A leucine on a short helix near the C-terminus of the target, a nucleotidyltransferase domain-containing protein from Chloroflexota, is the landmark of this site. The starting binder, a nanobody, gathers side chains from its framework and each of its CDR loops around that leucine, and also reaches across neighbouring helices. All structures and binding changes described here are computed predictions, not experimental observations.

Target sequence: MAAKTKFVVKLLPNEKKAVREFLAAMNLAYGGVIQSASLFGSKARGDWTQDSDIDIVLVVAGDDHQIRREMIHLLSEIELNYDVLLDVRVISAERWQYYADIKAGLYQNITRDAVPIRMYKKRINSLSRAG

Starting nanobody: QVQLQESGGGLVQAGGSLRLSCTYSGQISGIYELGWFRQAPGKERETVATIRRFSSNTQYADAVKGRFTISRDNAKDTVYLEMNSLKPEDTAVYYCASRSVLNAYSGKINWGQGTQVTVSS

Predicted starting complex, target first:
């Protein structure tokens, strides 16, 4: 009941920094195709333990395979820098709708407790400003 | 490390056209911006055009607006520069460049080896 307060997310300080940096980088690199981002799992529900992963789902337009494959390197960098575990699911809008249509367990588990996350803008070093 | 390989340069008459290609490979994860730069003899390298990898955002140097078009084919990991109405002033070595979120804090640009474009009058 009260545990579903969707704006009360208790992340550790290093976890908050990791999530903010990860989402800023994803928005910089792939923001043109990212439709939504949500926190889910134990961190979103508030029933996490000290070793719990940070679970994030990203719904993207078009082909999710390339983004999911390429994201692994960014995840590795962030996890090492901040000493966290990020479990990030990248799903195309088409597959997300398919999961919704068949009432897939993953879809139901995520959407039951999901907390939307604001995508942070990261200041970019544009090639047009390169010296 | 990302590798950038340009092709399509050459000699062309003023008023003519060329299409440059740049294929990127290796550590391409997180590339968010691709671009073409050029360097004429005795001059500093300058931006020609840029394109975001996953959006429609493009930018062009004033000197090439309306004549050059940057485009990309993400399925082929390739960025293109279509150059029309070429002038002798466009003579330069043209370089492909990229930026990635993996090294965004370093300010590092990944450069290709360059391809010569020569426009004769």
């Amino acid at each position: 009941m009260a545990a579903k307060t969707k704006f009360v997310v208790k992340l550790l300080p290093n976890e908050k920094k990791a999530v903010r940096e990860f989402l800023a980088a994803m928005n910089l690199a792939y923001g043109g195709v990212i439709q939504s981002a949500s926190l889910f799992g134990s961190k979103a529900r508030g029933d996490w333990t000290q070793d719990s992963d940070i679970d994030i789902v990203l719904v993207v337009a078009g082909d999710d395979h390339q983004i999911r494959r390429e994201m692994i390197h960014l995840l590795s960098e962030i996890e090492l820098n901040y000493d966290v575990l990020l479990d990030v699911r990248v799903i195309s809008a088409e597959r997300w709708q398919y999961y919704a249509d068949i009432k897939a367990g993953l879809y139901q588990n995520i959407t039951r407790d999901a907390v939307p996350i604001r995508m942070y803008k990261k200041r970019i070093n544009s090639l047009s400003r390169a010296g | 490390q990302v590798q950038l390989q340009e092709s399509g340069g050459g000699l062309v008459q003023a008023g003519g056209s060329l299409r440059l290609s740049c294929t990127y490979s290796g550590q391409i994860s997180g590339i968010y911006e691709l671009g073409w730069f050029r360097q004429a003899p005795g001059k500093e390298r300058e931006t020609v055009a840029t394109i975001r990898r996953f959006s429609s955002n493009t930018q062009y140097a004033d000197a090439v607006k309306g004549r050059f078009t940057i485009s990309r084919d993400n399925a082929k990991d390739t960025v293109y520069l279509e150059m029309n109405s070429l002038k002798p002033e466009d003579t330069a070595v043209y370089y492909c460049a990229s930026r990635s979120v993996l090294n965004a804090y370093s300010g590092k640009i990944n450069w290709g080896q360059g391809t010569q474009v020569t426009v004769s009058s």

Numbering runs sequentially along each chain, not by an antibody scheme. The landmark is target Leu127, and the starting design is the first running best.

The first candidate combines Arg52 to Phe in CDR2 with Arg99 to Leu and Asn103 to Leu in CDR3. The predicted verdict is an improved binder. Arg52 trades a hydrogen bond to the backbone of target Leu28 for phenylalanine packing against Leu28 and Ala29. Leu99 gives up the arginine's contacts with target Asn125, staying against Leu127 and adding Ser126. Leu103 rests on target Lys17 and Arg20, where the asparagine had no lasting partner.

The pose also shifts: binder Ser29 and Gly30 lose their contacts, while binder Tyr32 gains target Glu21 and Ala25. Better coverage of nonpolar surface is a plausible cause, though this comparison cannot divide the credit. All three mutations are carried forward.

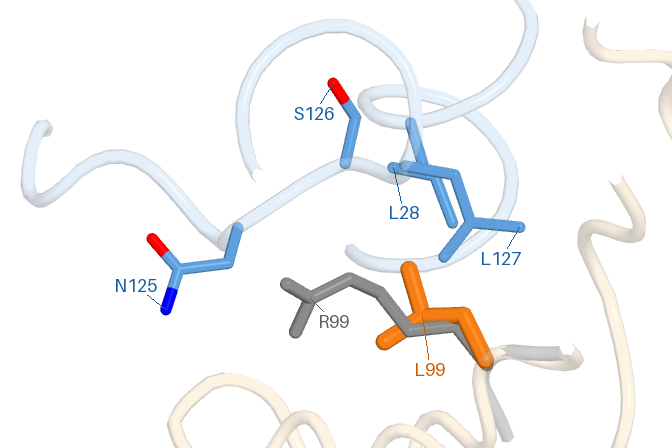
Arg99 to Leu beside target Leu28, Asn125, Ser126 and Leu127, with the old binder laid onto the new pose, the old side chain gray, the new one orange and target residues blue. The close-ups each come from a single predicted structure, whose polar contacts are dashed; only those that persist from model to model count as bonds in the text.

The next candidate changes Gly30 to Leu in CDR1. By the model's reckoning, it binds about as well as the running best. The glycine has no stable contact, and the leucine only grazes target Glu21. Elsewhere, binder Leu99 picks up target Ile124 and binder Ser55 loses its hydrogen bond to target Tyr30. Position 30 seems too peripheral for a nonpolar side chain to bury much surface, and the glycine stays.

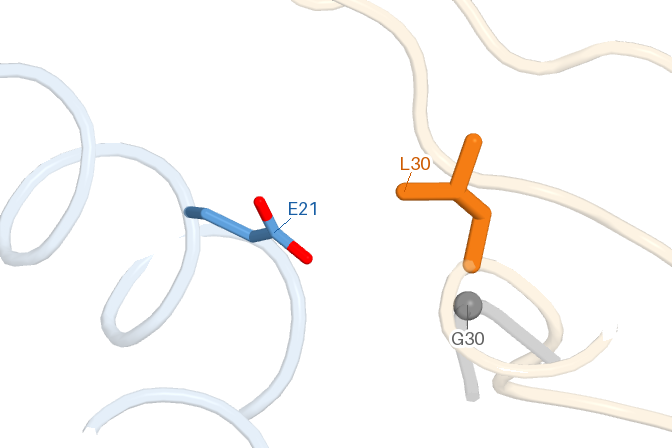
Gly30 to Leu, shown with target Glu21.

Gly35 to Tyr in CDR1 comes together with Leu99 to Gln and Ala104 to Leu in CDR3. According to the structural model, the combination decreases binding to the target. In the running best, Leu99 packs against target Ser126 and Leu127, while Gly35 and Ala104 lightly brush Leu127 and Ile124 respectively. The candidate has no reliable pose from which to read new contacts. Crowding from the larger residues or a polar amide against Leu127 could be responsible, and none of the mutations is kept.

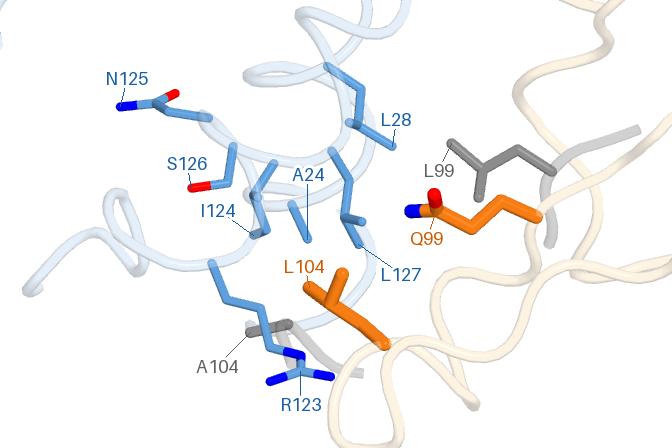
Leu99 to Gln and Ala104 to Leu, near target Leu28 and the stretch from Arg123 to Leu127.

Should Gly35 to Ala, Thr50 to Asp and Ala97 to Tyr be adopted, the target is expected to be held far more weakly. These positions, in CDR1, CDR2 and CDR3 respectively, all border target Leu127, with Thr50 packing against it and the others only just in reach. The model cannot place the candidate with confidence. A carboxylate beside a leucine is costly to bury, and added bulk may take up the room that leucine needs, but the effects cannot be separated. The set is dropped.

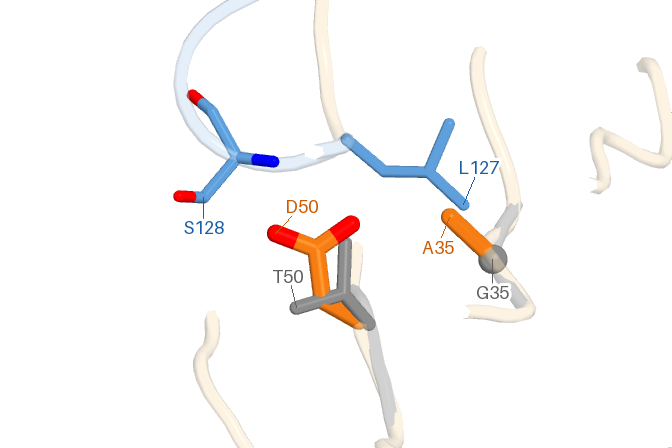
Thr50 to Asp and Gly35 to Ala, laid onto the earlier pose beside target Leu127 and Ser128.

Tyr32 to Gly in the binder's CDR1 likely gives a much poorer binder than the running best. The tyrosine hydrogen-bonds to target Glu21 and lies against Glu21, Ala25 and Leu74. With glycine, no dependable pose emerges. Removing the side chain altogether may leave a gap and make the loop more flexible, so the mutation is rejected.

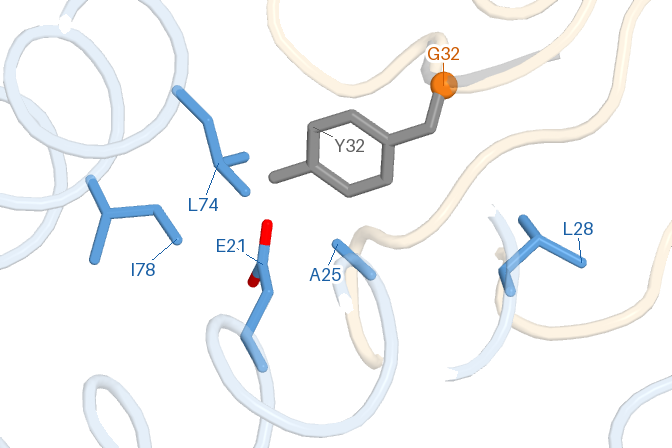
Tyr32 to Gly, laid onto the earlier pose among target Glu21, Ala25, Leu28, Leu74 and Ile78.

As for Leu103 to Asn, which restores the starting residue in CDR3, the binder ends up with far worse predicted binding. The leucine lies along target Lys17 and Arg20, whose side chains offer nonpolar stems beneath their charged tips. Asparagine is poorly suited to such packing, and the pose becomes uncertain. This reversion isolates one of the first candidate's mutations and shows that the running best depends on Leu103, which is retained.

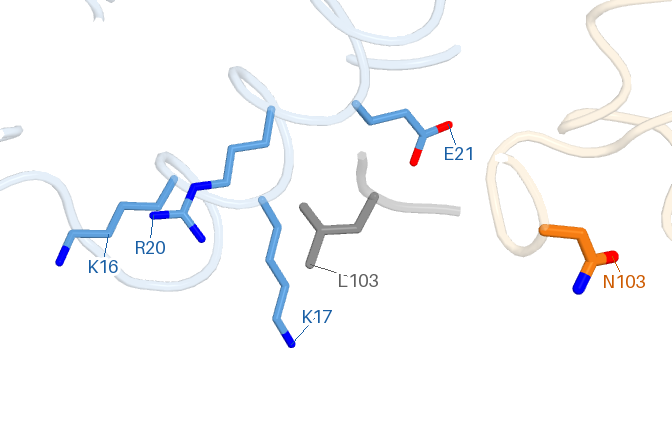
Leu103 to Asn, laid onto the earlier pose near target Lys16, Lys17, Arg20 and Glu21.

Another candidate carries Arg53 to Lys in CDR2, and the computed verdict is an improved binder. The arginine, paired with target Glu70 at the start, forms a salt bridge with Glu77 in the running best. The lysine has no persistent target contact. Nearby, binder Ser55 exchanges its hydrogen bonds to target Tyr30 and Glu70 for packing against Glu70. These contacts do not explain the gain, although they suggest the salt bridge is dispensable. Lys53 joins the running best.

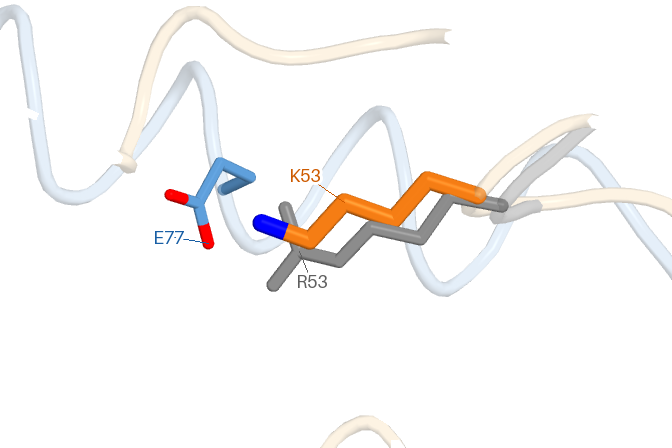
Arg53 to Lys, shown with target Glu77.

With Ser55 to Tyr, also in CDR2, the model reckons the candidate a much weaker binder than the running best. The serine sits against target Glu70, and the tyrosine version finds no convincing pose. An aromatic ring is probably too large for a spot where the loop runs close to the target helix. Ser55 stays.

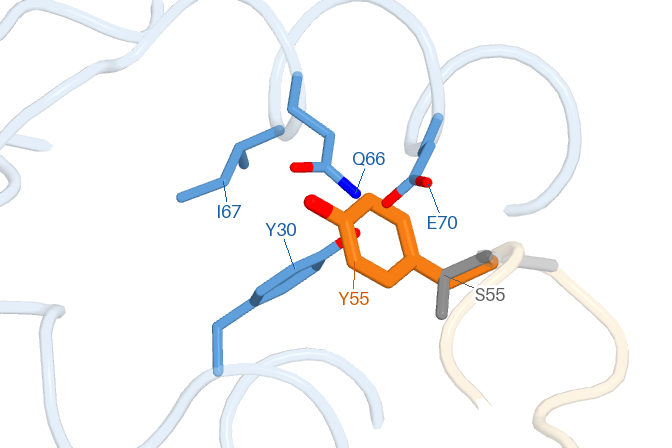
Ser55 to Tyr, laid onto the earlier pose near target Tyr30, Gln66, Ile67 and Glu70.

According to the structural model, Tyr32 to Val increases binding to the target. The tyrosine's hydrogen bond to target Glu21 and its packing on Glu21, Ala25 and Leu74 give way to light contact with Ala25 and Leu28. Around it, binder Glu33 gains a hydrogen bond to target Ser126, binder Ser55 regains one to Glu70, and binder Leu102 settles against Leu74. Some packing is lost, including binder Leu99 on target Leu28 and binder Tyr105 on target Tyr120.

Taken with the glycine result, this suggests that position 32 benefits from a side chain but does not need the ring. A compact, branched residue may steady the loop while letting its neighbours approach the target. Val32 is carried forward.

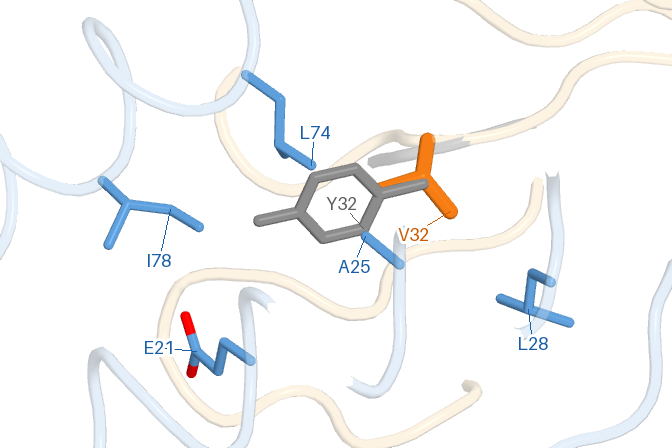
Tyr32 to Val among target Glu21, Ala25, Leu28, Leu74 and Ile78.

Should Phe52 to Leu be adopted in CDR2, the prediction is that the target will be held far more weakly. Leucine touches the same target residues, Leu28 and Ala29, so the local contacts alone do not account for the drop. Further along the loop, binder Ser55 and Ser56 lose hydrogen bonds to target Glu70 and Gln66. Gains elsewhere, including a salt bridge from binder Lys53 to target Glu77, do not compensate. The flat ring may seat CDR2 in a way leucine cannot, and Phe52 is kept.

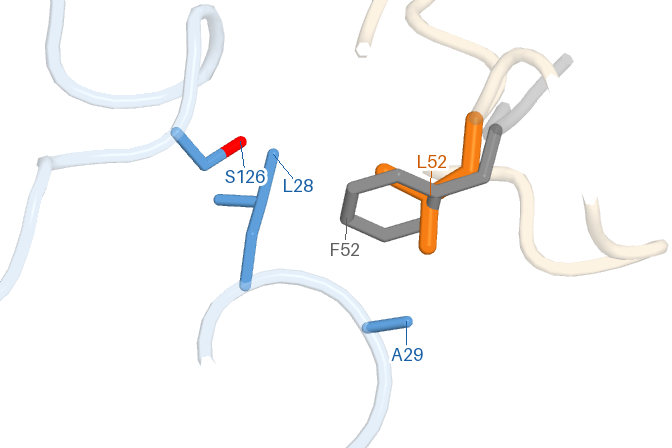
Phe52 to Leu beside target Leu28, Ala29 and Ser126.

Phe52 to Tyr in the binder likely makes it a much poorer binder than the running best. In place of the phenylalanine's packing on target Leu28 and Ala29, the model offers no trustworthy arrangement. The only addition is a hydroxyl, which may lack either room or a hydrogen-bonding partner. With the leucine result, this points to a patch selective for both shape and nonpolar character. Phe52 again stays.

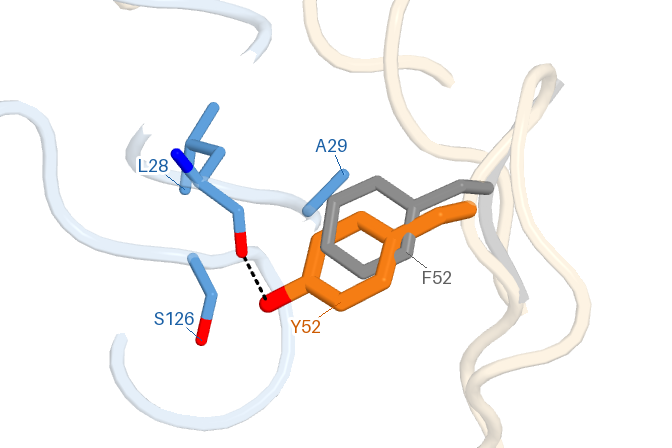
Phe52 to Tyr beside target Leu28, Ala29 and Ser126.

As for Ser29 to Gly in CDR1, combined with Phe54 to Ile and Ser55 to His in CDR2, the binder is predicted to end up binding far worse. In the running best, Ser29 merely skims target Glu77, Phe54 rests on His73 and Leu74, and Ser55 hydrogen-bonds to Tyr30 and Glu70. The candidate's pose is unresolved. Enlarging position 55 echoes the tyrosine result, but losing the ring at 54 could matter as much. The set is discarded.

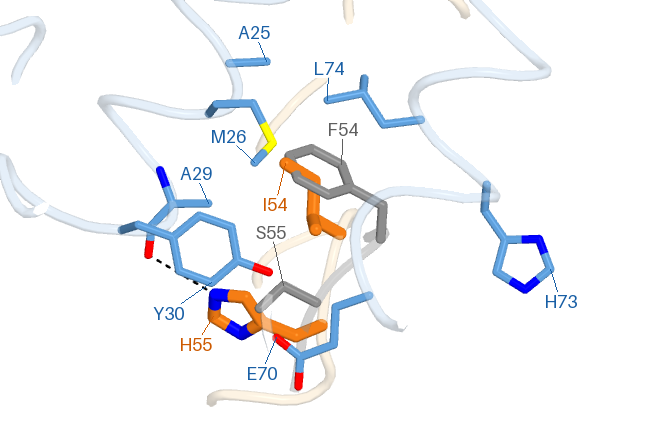
Phe54 to Ile and Ser55 to His, near target Ala29, Tyr30, Glu70, His73 and Leu74.

A related candidate joins Ser29 to Asn, Phe54 to Leu and Ser56 to Phe. The modelled verdict is a severely impaired binder. Besides altering the marginal contact with target Glu77 and the ring against His73 and Leu74, it replaces a CDR2 serine that hydrogen-bonds to target Gln66 and Glu70. No credible pose results. Phenylalanine cannot make the serine's side-chain bonds and may crowd the helix, though no single mutation can be blamed. None is adopted.

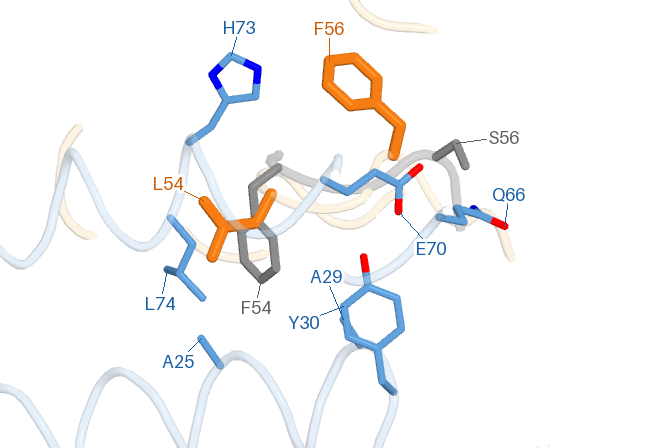
Phe54 to Leu and Ser56 to Phe, laid onto the earlier pose near target Tyr30, Gln66, Glu70, His73 and Leu74.

For Val101 to Pro in CDR3, the model's reckoning is a far weaker binder than the running best. Proline keeps the valine's packing against target Ile124, and binder Leu99 gains contact with target Ser126. However, binder Leu102 comes away from target Leu74 and Glu77, and binder Leu103 from target Asn81. Proline restricts the backbone, so it probably bends the loop and displaces the leucines that follow. Val101 remains.

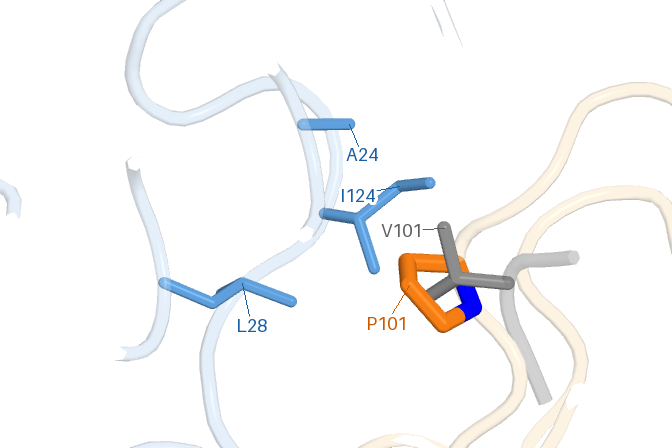
Val101 to Pro beside target Ala24, Leu28 and Ile124.

According to the structural model, Glu33 to Val in CDR1 greatly decreases binding to the target. The glutamate hydrogen-bonds to target Ser126 and to the backbone of Leu127, and packs against both residues. Valine leaves the complex without a well-defined pose. Despite the leucine nearby, this position appears to need a hydrogen-bond acceptor, and the mutation is not kept.

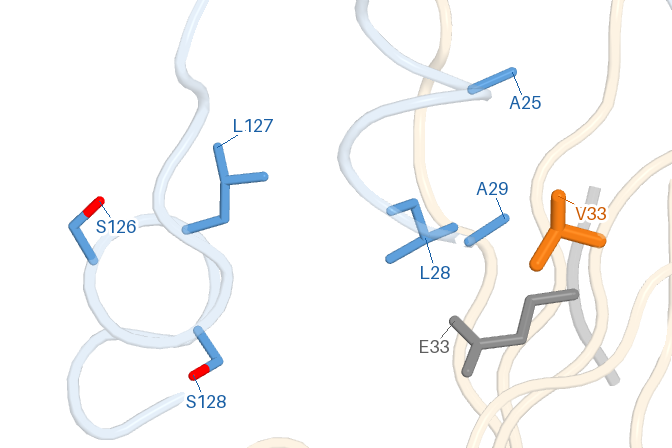
Glu33 to Val near target Leu28, Ala29, Ser126, Leu127 and Ser128.

Should Glu33 to Asp be adopted instead, the target is expected to be held much more weakly. Aspartate keeps the charge and packs against target Leu28 and Leu127, but the hydrogen bonds to Ser126 and the Leu127 backbone disappear. Binder Ser55 and Ser56 also lose hydrogen bonds to target Glu70 and Gln66. A side chain one carbon shorter apparently cannot deliver its carboxylate to the same partners. Glu33 stays.

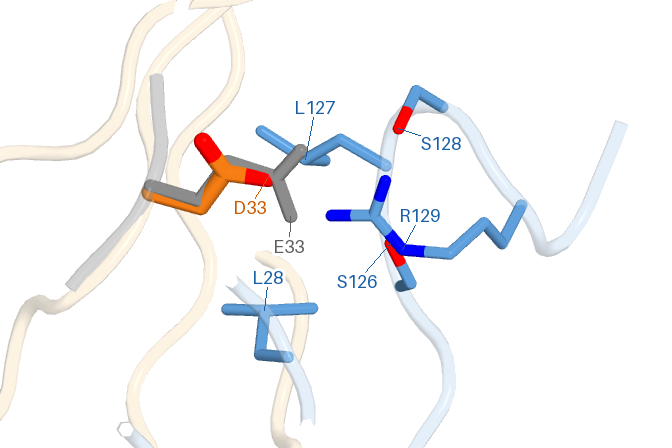
Glu33 to Asp near target Leu28, Ser126, Leu127, Ser128 and Arg129.

The best design overall is the one reached with Tyr32 to Val, which also carries Arg52 to Phe, Arg53 to Lys, Arg99 to Leu and Asn103 to Leu. It is predicted to bind far better than the start, with moderate confidence in the modelled interface.

Final nanobody: QVQLQESGGGLVQAGGSLRLSCTYSGQISGIVELGWFRQAPGKERETVATIFKFSSNTQYADAVKGRFTISRDNAKDTVYLEMNSLKPEDTAVYYCASLSVLLAYSGKINWGQGTQVTVSS

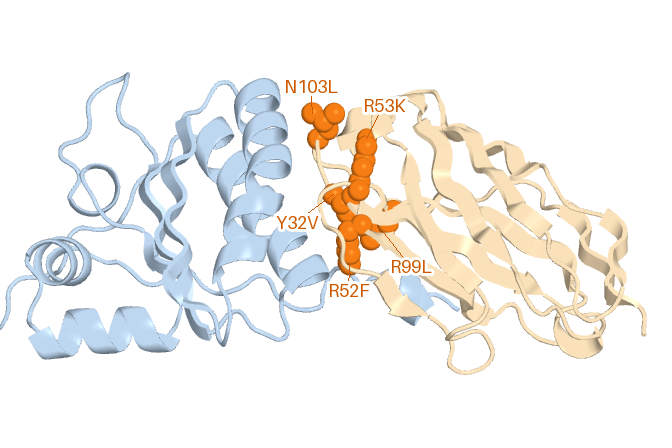
The whole final complex, with the target pale blue, the binder pale orange and the side chains that differ from the start as orange spheres.

The predictions favor a binder that surrounds target Leu127 with largely nonpolar side chains, here Phe37, Thr50, Leu99 and Ile109, while a full-length glutamate at binder position 33 reaches target Ser126 and the Leu127 backbone. Target Leu28 and Ala29 are best met by phenylalanine at 52. In CDR2, binder Phe54 covers target His73 and Leu74, and small polar residues at 55 and 56 suit target Tyr30, Gln66 and Glu70, although the roles of 54 and 56 are tested only in combination. In CDR3, the model favors valine at 101 against target Ile124, followed by leucines at 102 and 103 along the surface formed by target Glu21, Leu74, Glu77, Ile78 and Asn81. Binder position 32 does best with a compact, branched side chain, and 53 needs no salt bridge.

The changes to avoid, on these predictions, are glycine at 32, a shorter or nonpolar residue at 33, leucine or tyrosine at 52, bulk at 55, proline at 101 and asparagine at 103. Combinations that add bulk and polarity around target Leu127 also fare poorly.